# Recognition of a nitroreductase by a minibinder

The target was a nitroreductase from Actinomycetes. Its binding site comprised an exposed strand, arginine-rich loops and neighbouring nonpolar side chains.

Target sequence: MDPDHSPGEATRAALTRSQLIDLTTTGRRTGRRRRIEIFLHHDNGQLFITGMPRADRTRDWIHNIEADPHVVVHLKQSVVVDVPATARVVTDPDERRPFIEAAARRWRRTDVPEMLRYSPLIVLTVDDSSDH

Starting sequence of the 86-residue binder: MSTKEKEKLFISAVEKVAKEKGAKIEVISPREAKLGDYKIYLVYNAYEDVADYIEVYDEDPDDPLYQYRLSDGFNDKMLKHLRELN

The predicted pose of the binder on its target:
Amino acid sequence: MDPDHSPGEATRAALTRSQLIDLTTTGRRTGRRRRIEIFLHHDNGQLFITGMPRADRTRDWIHNIEADPHVVVHLKQSVVVDVPATARVVTDPDERRPFIEAAARRWRRTDVPEMLRYSPLIVLTVDDSSDH
Amino acid sequence: MSTKEKEKLFISAVEKVAKEKGAKIEVISPREAKLGDYKIYLVYNAYEDVADYIEVYDEDPDDPLYQYRLSDGFNDKMLKHLRELN
Repeated sequence: MDPDHSPGEATRAALTRSQLIDLTTTGRRTGRRRRIEIFLHHDNGQLFITGMPRADRTRDWIHNIEADPHVVVHLKQSVVVDVPATARVVTDPDERRPFIEAAARRWRRTDVPEMLRYSPLIVLTVDDSSDH
Repeated sequence: MSTKEKEKLFISAVEKVAKEKGAKIEVISPREAKLGDYKIYLVYNAYEDVADYIEVYDEDPDDPLYQYRLSDGFNDKMLKHLRELN
């Protein structure tokens, strides 16, 4: 029996699609898990999460990730699976630009300068714990 | 569905779940209630399509325990998520 026939192939295929997910982070003050619904973008082989350039409580997940970058992506559309991942907060304006512009195109936004300046942005790398 | 209708459905749903669980309820505003030790908000979000959310807080007022969209099947999704608390 080849263990490489695991559910990982269906999971990898699902991760090539932008979709609504749940994201679990570790609360920076409590150390306890927080779970929010958010849109996962896929573009050019990269996974990222961003949001609107507005003041609200959704920015708390950025602070959680800054304190502990280990997250869980909960796929819940065609494939239902929990995917451990590592998140990196992207602050460099030049690095942010292509991600923010891709999201702005998808969402048909006209406030791109505000998004470039204020939108949250994390890039996700799926943890490869099965390889050791 | 109007804002006032959503607010009435929200309060009714929290009251219904409180009764089902035997939990204490405190209605603070049309969009804010306590269900036991949880603080629950109905949040309007104009992002993309004015999708509404339930946000649930436990011990940290700045870091929601749960946040879920209510767009399709507003009342049924709200009840589902509230029933799943605890």

Initially, binder Leu65 and Gln67 paired their backbone with target Arg35 and Glu37, while an acidic binder loop faced target Arg29, Arg32 and Arg34. All structures and binding effects described here were computed, not measured. Each variant was made from the running best and compared with it.

## 1. Tyr66 to Ala

Changing Tyr66 to Ala was predicted to be harmful. On the binder's pairing strand, the tyrosine had rested against target Arg35, whereas the alanine variant could not be placed reliably. A methyl group probably could not replace the broad surface that a ring offers arginine.

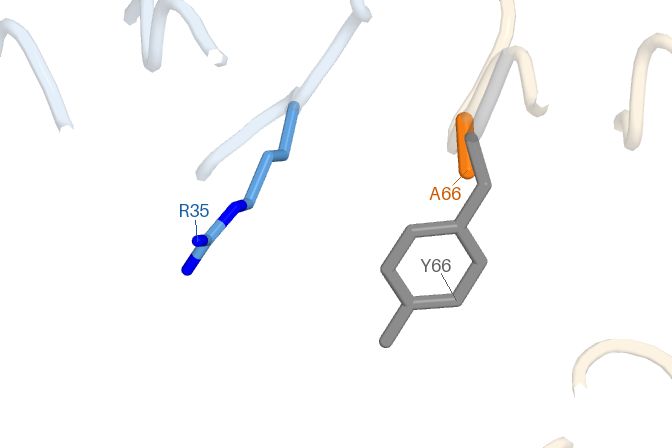
Tyr66 to Ala beside target Arg35, with the old side chain gray, the new one orange and the target blue. Dashes in these pictures mark polar contacts in a single prediction; the text counts only contacts that most of the models share.

## 2. Glu59 to Gln

The Glu59 to Gln variant ranked lower. This loop glutamate had touched target Thr30 and formed a salt bridge with target Arg32. The new binding geometry was uncertain, but glutamine is similar in size and neutral, suggesting that the charge mattered.

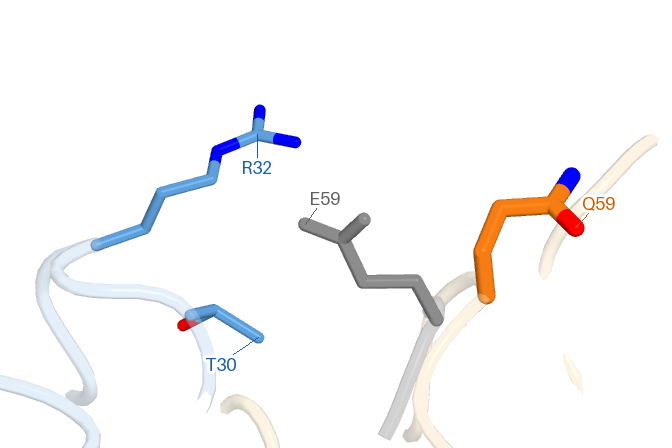
Glu59 to Gln, overlaid on the earlier pose, with target Thr30 and Arg32.

## 3. Val50 to Leu

With Val50 to Leu, the modelled interaction got stronger. Valine had made no consistent contact from its strand, but leucine, one carbon longer, reached target Met52. This nonpolar contact plausibly explained the gain, and the substitution was carried forward.

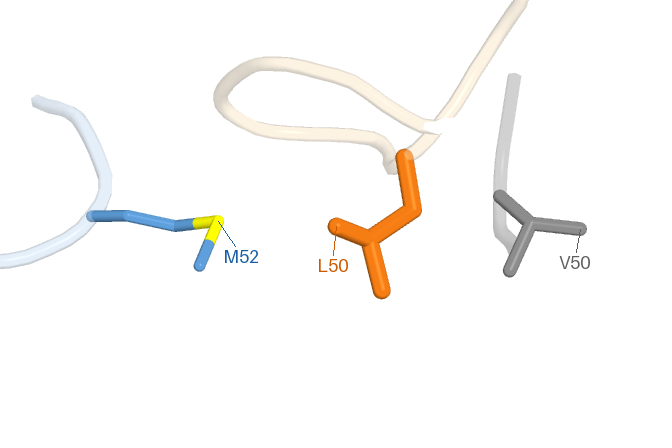
Val50 to Leu beside target Met52.

## 4. Asp60 to Gln and Tyr68 to Gln

Together, Asp60 to Gln and Tyr68 to Gln were predicted to be very damaging. Binder Asp60 had formed a salt bridge with target Arg29, while binder Tyr68 had hydrogen-bonded to target Asp22 and lain against target Glu37. No dependable complex emerged, and the two effects could not be separated.

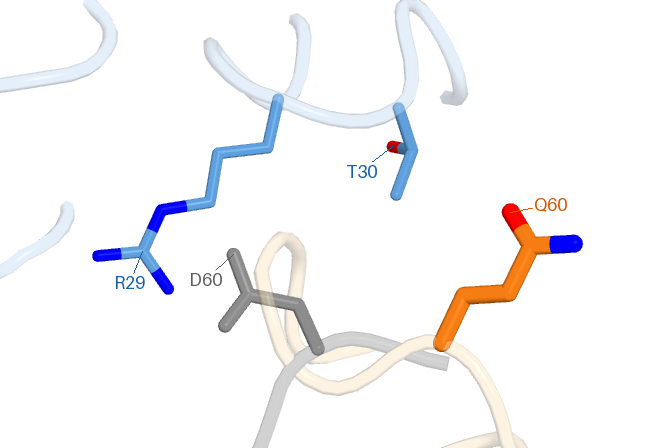
Asp60 to Gln, overlaid on the earlier pose, with target Arg29 and Thr30.

## 5. Asp49 to Phe

Asp49 to Phe was expected to enhance affinity and joined the running best. The loop aspartate had lacked a steady partner, whereas phenylalanine met target Met52, Trp107 and Arg109, a patch apparently suited to an aromatic ring. Binder Tyr47 also gained contacts with target Met52 and Arg109.

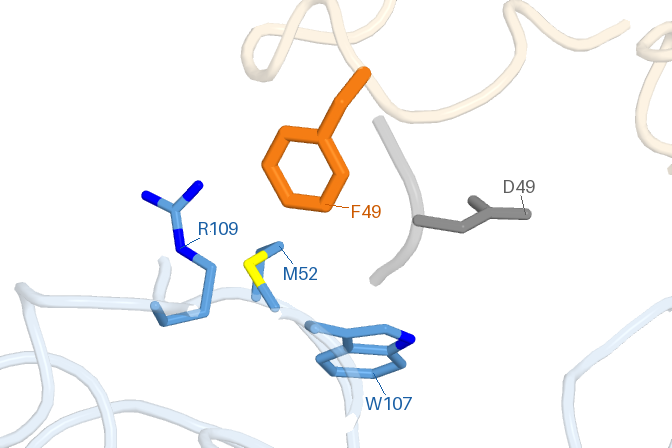
Asp49 to Phe with target Met52, Trp107 and Arg109, the earlier binder overlaid on the new pose.

## 6. Asp63 to Tyr

Asp63 to Tyr ranked far lower. The loop aspartate had nestled against target Arg34, with a backbone hydrogen bond there and another bond to target Asn64. The variant had no reliable placement, perhaps because the ring was too bulky.

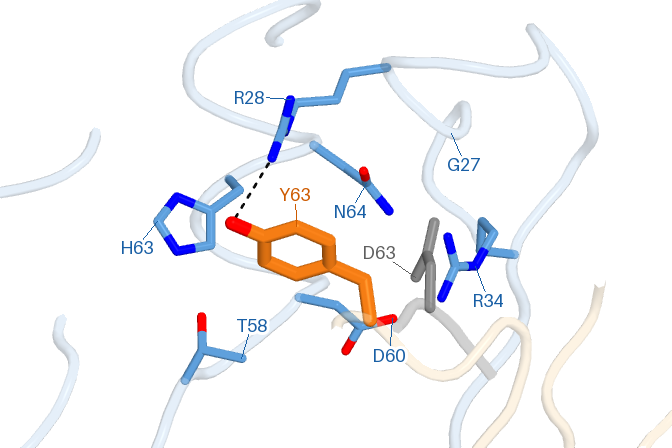
Asp63 to Tyr among target Arg28, Arg34, Asp60 and Asn64.

## 7. Asp63 to Glu

Asp63 to Glu was predicted to be very harmful. The contacts with target Arg34 and Asn64 gave way to an uncertain arrangement. Glutamate preserves the charge but adds a methylene, so side-chain length appeared important.

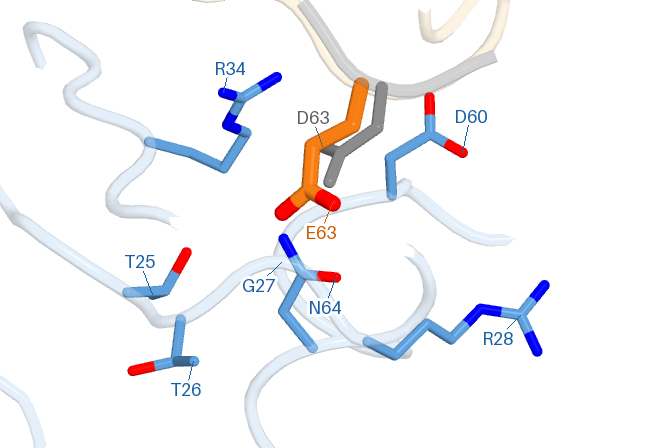
Asp63 to Glu, overlaid on the earlier pose, with target Arg28, Arg34 and Asn64.

## 8. Gln67 to Met and Arg69 to Asn

Combining Gln67 to Met with Arg69 to Asn made the modelled interaction much weaker. Methionine preserved the strand pairing and the contact with target Ile36. Asparagine added a hydrogen bond to target Glu37 but lost arginine's contact with target Leu20. These modest differences did not readily explain so large a decline.

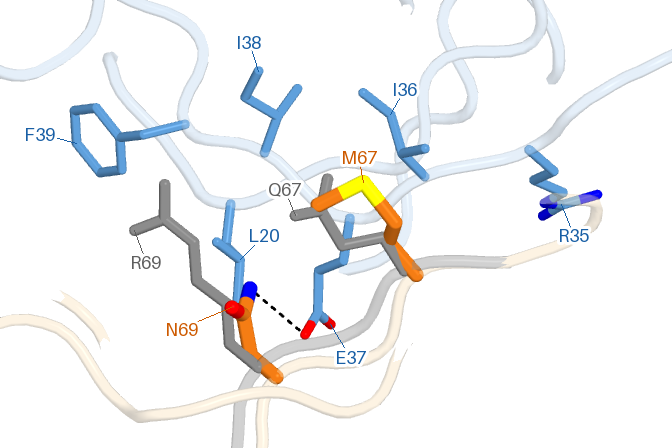
Gln67 to Met and Arg69 to Asn with target Leu20, Arg35, Ile36 and Glu37.

## 9. Lys77 to Asp

Lys77 to Asp was predicted to be highly advantageous and was retained. This helix position exchanged a salt bridge with target Glu37 for one with target Lys76. Binder Tyr68 gained hydrogen bonds to target Asp22 and Arg35, while binder Tyr47 left target Arg109. The new interactions apparently outweighed any repulsion between the aspartate and nearby target Asp22 and Glu37.

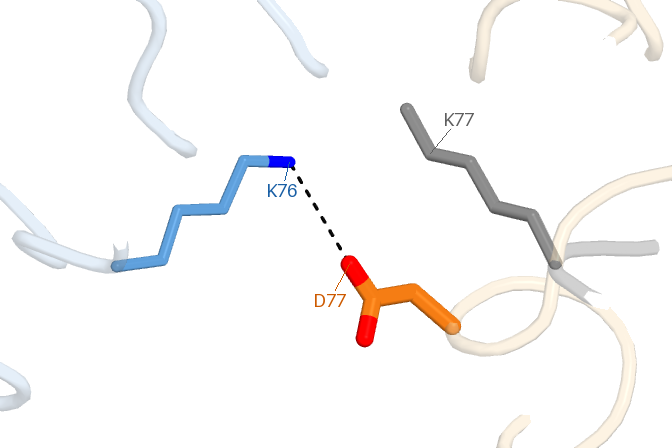
Lys77 to Asp with target Lys76, the earlier binder overlaid on the new pose.

## 10. Asp60 to Gln and Asp62 to Arg

Asp60 to Gln with Asp62 to Arg was predicted to be harmless, leaving the running best unchanged. Both loop positions lost salt bridges to target Arg29. Glutamine lay against target Arg29 and Thr30, perhaps compensating, while arginine only grazed target Thr58 and Asp60.

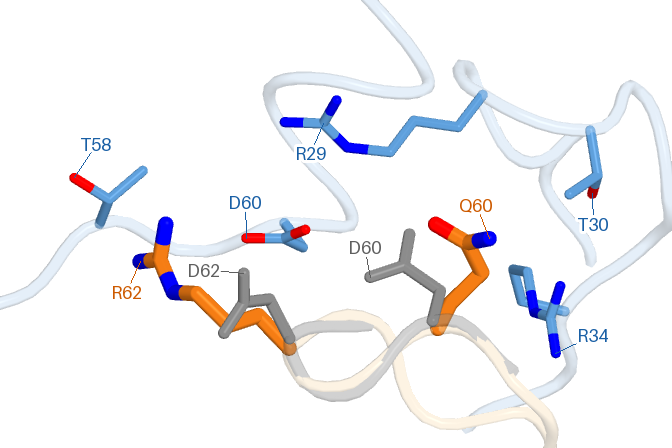
Binder Asp60 to Gln and Asp62 to Arg with target Arg29, Thr30, Thr58 and Asp60.

## 11. Tyr47 to Gly and Glu48 to Gln

The variant bearing Tyr47 to Gly and Glu48 to Gln ranked higher and became the running best. Tyrosine had touched target Met52 and Arg54, and glutamate had formed a salt bridge with target Arg59.

Afterwards, both loop positions made backbone hydrogen bonds to that same Arg59. Glutamine also settled against target Ile38 and Phe39 and bonded to the target backbone at Phe39, Thr50 and Met52. Glycine's flexibility may have allowed this closer fit, although neither substitution was tested alone.

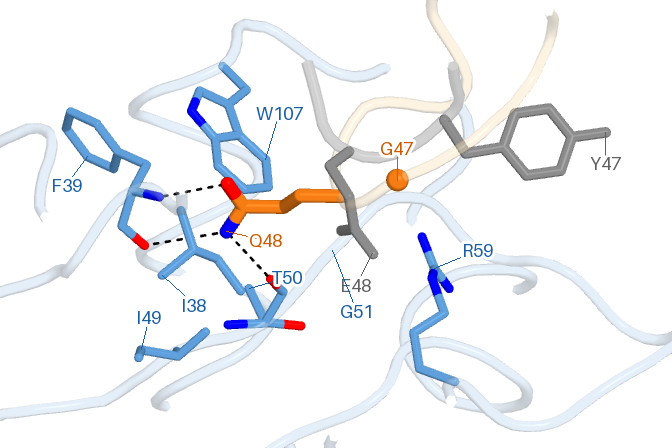
Tyr47 to Gly and Glu48 to Gln with target Ile38, Phe39, Thr50 and Arg59.

## 12. Leu50 to Tyr and Asp63 to Leu

Leu50 to Tyr plus Asp63 to Leu was expected to reduce affinity sharply. Tyrosine kept a contact with target Arg54 but lost target Met52. Binder Leu63 touched target Arg34, Asp60 and Trp61 but gave up aspartate's hydrogen bonds and its salt bridge with target Arg28. Either substitution could have been responsible.

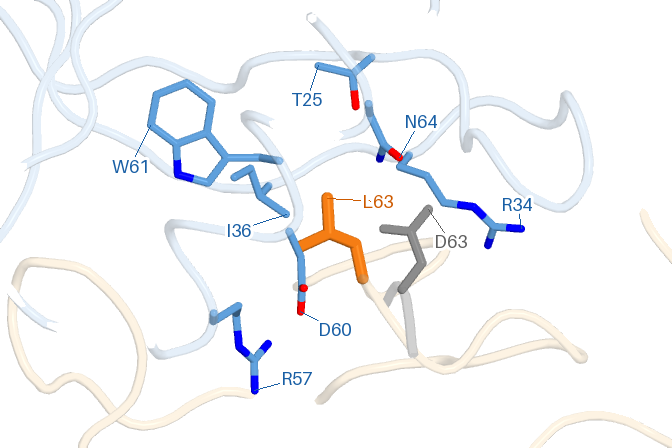
Asp63 to Leu among target Arg34, Asp60, Trp61 and Asn64.

## 13. Asp63 to His and Tyr66 to Gln

Pairing Asp63 to His with Tyr66 to Gln was predicted to be severely damaging. The original residues had engaged target Arg28, Arg34, Arg35 and Asn64, and their replacements yielded no trustworthy geometry. Added bulk in the loop and a missing ring on the strand were both plausible causes.

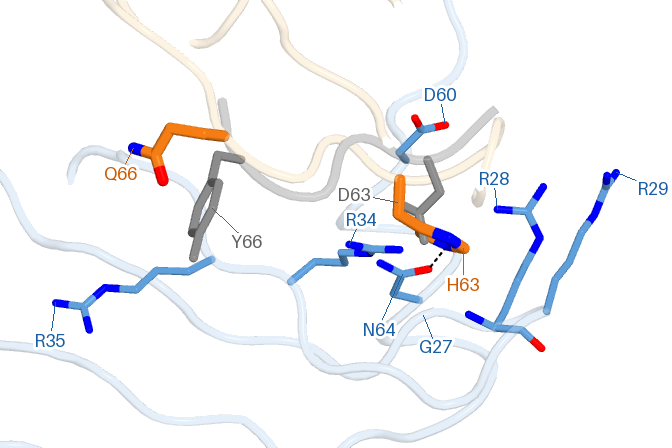
Asp63 to His and Tyr66 to Gln with target Arg28, Arg34, Arg35 and Asn64.

## 14. Asn75 to Tyr

After Asn75 to Tyr, the modelled interaction got far weaker. The loop asparagine had hydrogen-bonded to target Glu37, but tyrosine found no lasting partner. The binder shifted, and its Gln48 lost a contact with target Ile38 and a bond to target Phe39, suggesting that asparagine had helped to align the interface.

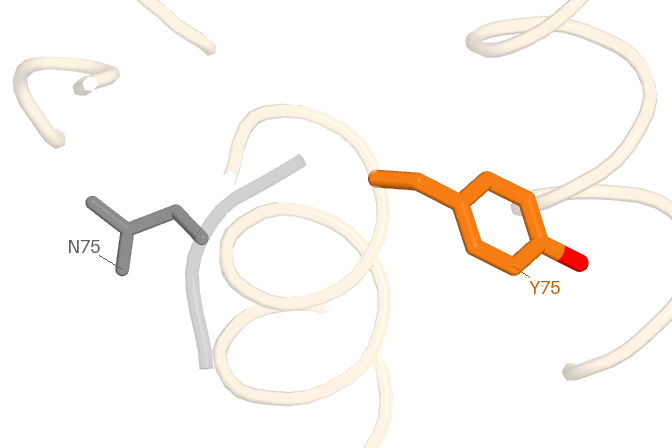
Asn75 to Tyr, with the earlier binder overlaid on the new pose.

## 15. Tyr68 to Phe

Tyr68 to Phe ranked much lower. Without the hydroxyl, this strand residue lost its hydrogen bond to target Asp22 and only brushed target Glu37. Because the ring remained, the comparison pointed to the hydroxyl as an anchor.

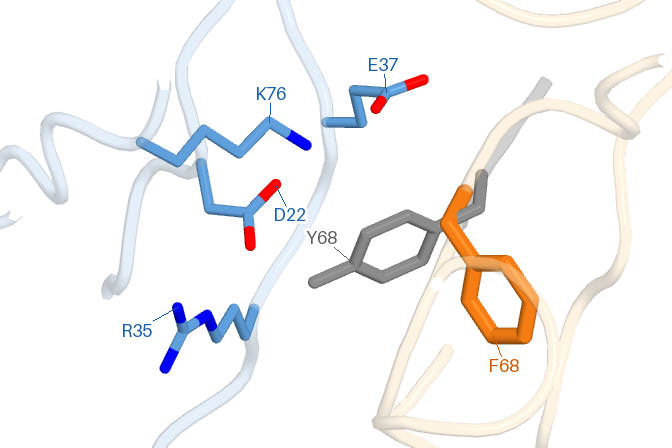
Tyr68 to Phe with target Asp22, Arg35, Glu37 and Lys76.

## 16. Tyr68 to Leu

Tyr68 to Leu was expected to reduce affinity greatly. Leucine maintained none of tyrosine's contacts with target Asp22 and Glu37, and binder Gln48 lost its packing against target Ile38 and Phe39. This again suggested a need for a far-reaching hydrogen-bond donor.

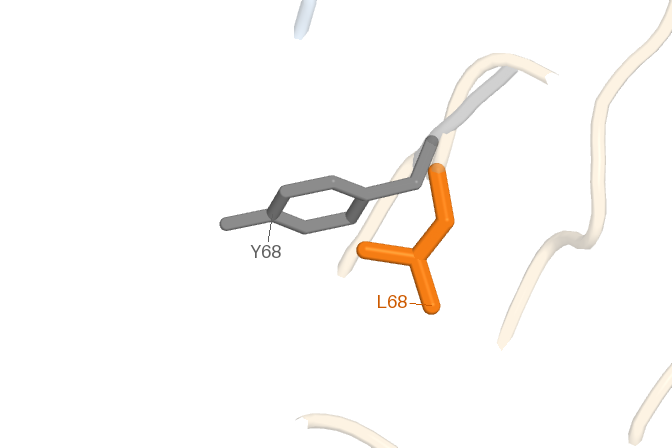
Tyr68 to Leu, with the earlier binder overlaid on the new pose.

## 17. Asp63 to Ser

Asp63 to Ser was predicted to be tolerated, ranking about level, and was not adopted. Serine lost the salt bridge with target Arg28 but preserved the hydrogen bonds to target Arg34 and Asn64. Binder Asp60 meanwhile moved its salt bridge from target Arg29 to Arg34. Given how the larger replacements had fared, compact hydrogen bonding seemed more important here than charge.

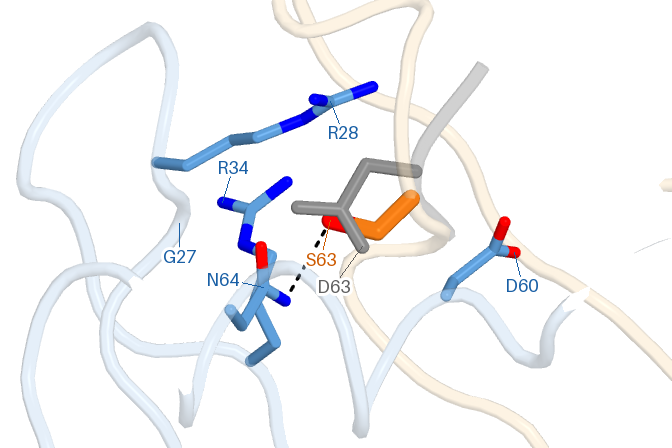
Asp63 to Ser among target Arg28, Arg34, Asp60 and Asn64.

## 18. Gln67 to Tyr

Gln67 to Tyr was predicted to be harmful. The strand pairing and the contact with target Ile36 survived, so local contacts offered no explanation. Elsewhere, binder Gly47 and Gln48 lost backbone bonds to target Arg59, and the glutamine lost another to target Met52, possibly an indirect cost of accommodating the ring.

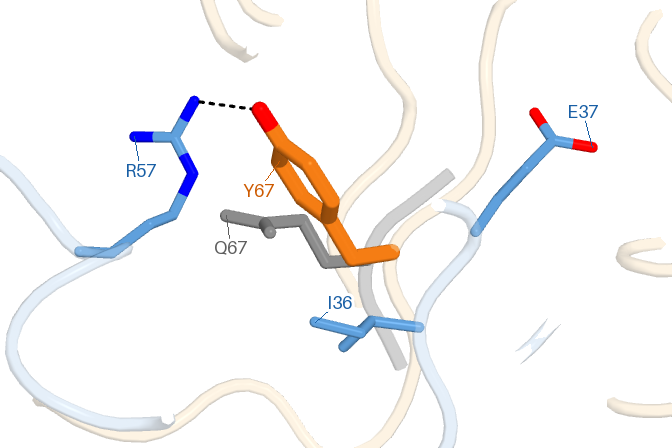
Gln67 to Tyr with target Ile36, Glu37 and Arg57.

## The resulting design and the target's preferences

Variant 11 was the overall best and ranked far higher than the start. It carried Tyr47 to Gly, Glu48 to Gln, Asp49 to Phe, Val50 to Leu and Lys77 to Asp, and its interface was predicted with confidence.

Final sequence: MSTKEKEKLFISAVEKVAKEKGAKIEVISPREAKLGDYKIYLVYNAGQFLADYIEVYDEDPDDPLYQYRLSDGFNDDMLKHLRELN

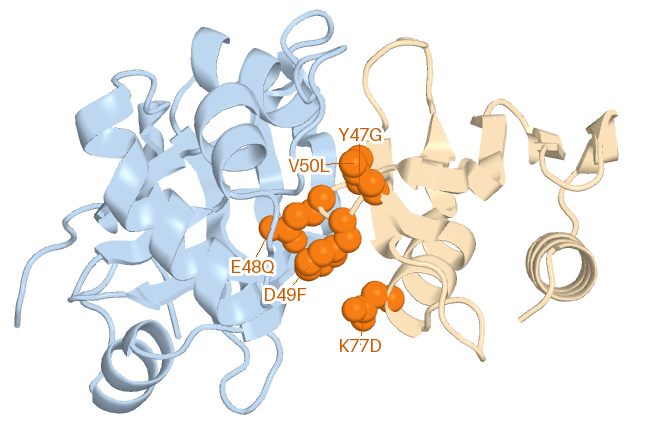
The final complex, with the target pale blue, the binder pale orange and side chains that differ from the start as orange spheres.

The predictions favored a binder strand paired with target Arg35 and Glu37, with binder Tyr66 laying its ring against that arginine and binder Tyr68 offering its hydroxyl to target Asp22. Nearby, they favored polar Asn75 and acidic Asp77 on the binder, facing target Glu37 and Lys76 respectively. Around target Phe39, Met52 and Trp107, the preferred binder segment combined flexible Gly47 and hydrogen-bonding Gln48 with nonpolar Phe49 and Leu50.

In the binder's acidic loop, the models preferred a negative charge at position 59 and a small hydrogen-bonding residue, Asp or Ser, at 63, whereas the charges at 60 and 62 appeared dispensable. They argued against larger residues at binder position 63, against removing tyrosine from 66 or 68, against introducing it at 67 or 75, and against replacing binder Gln67 and Arg69 together with Met and Asn.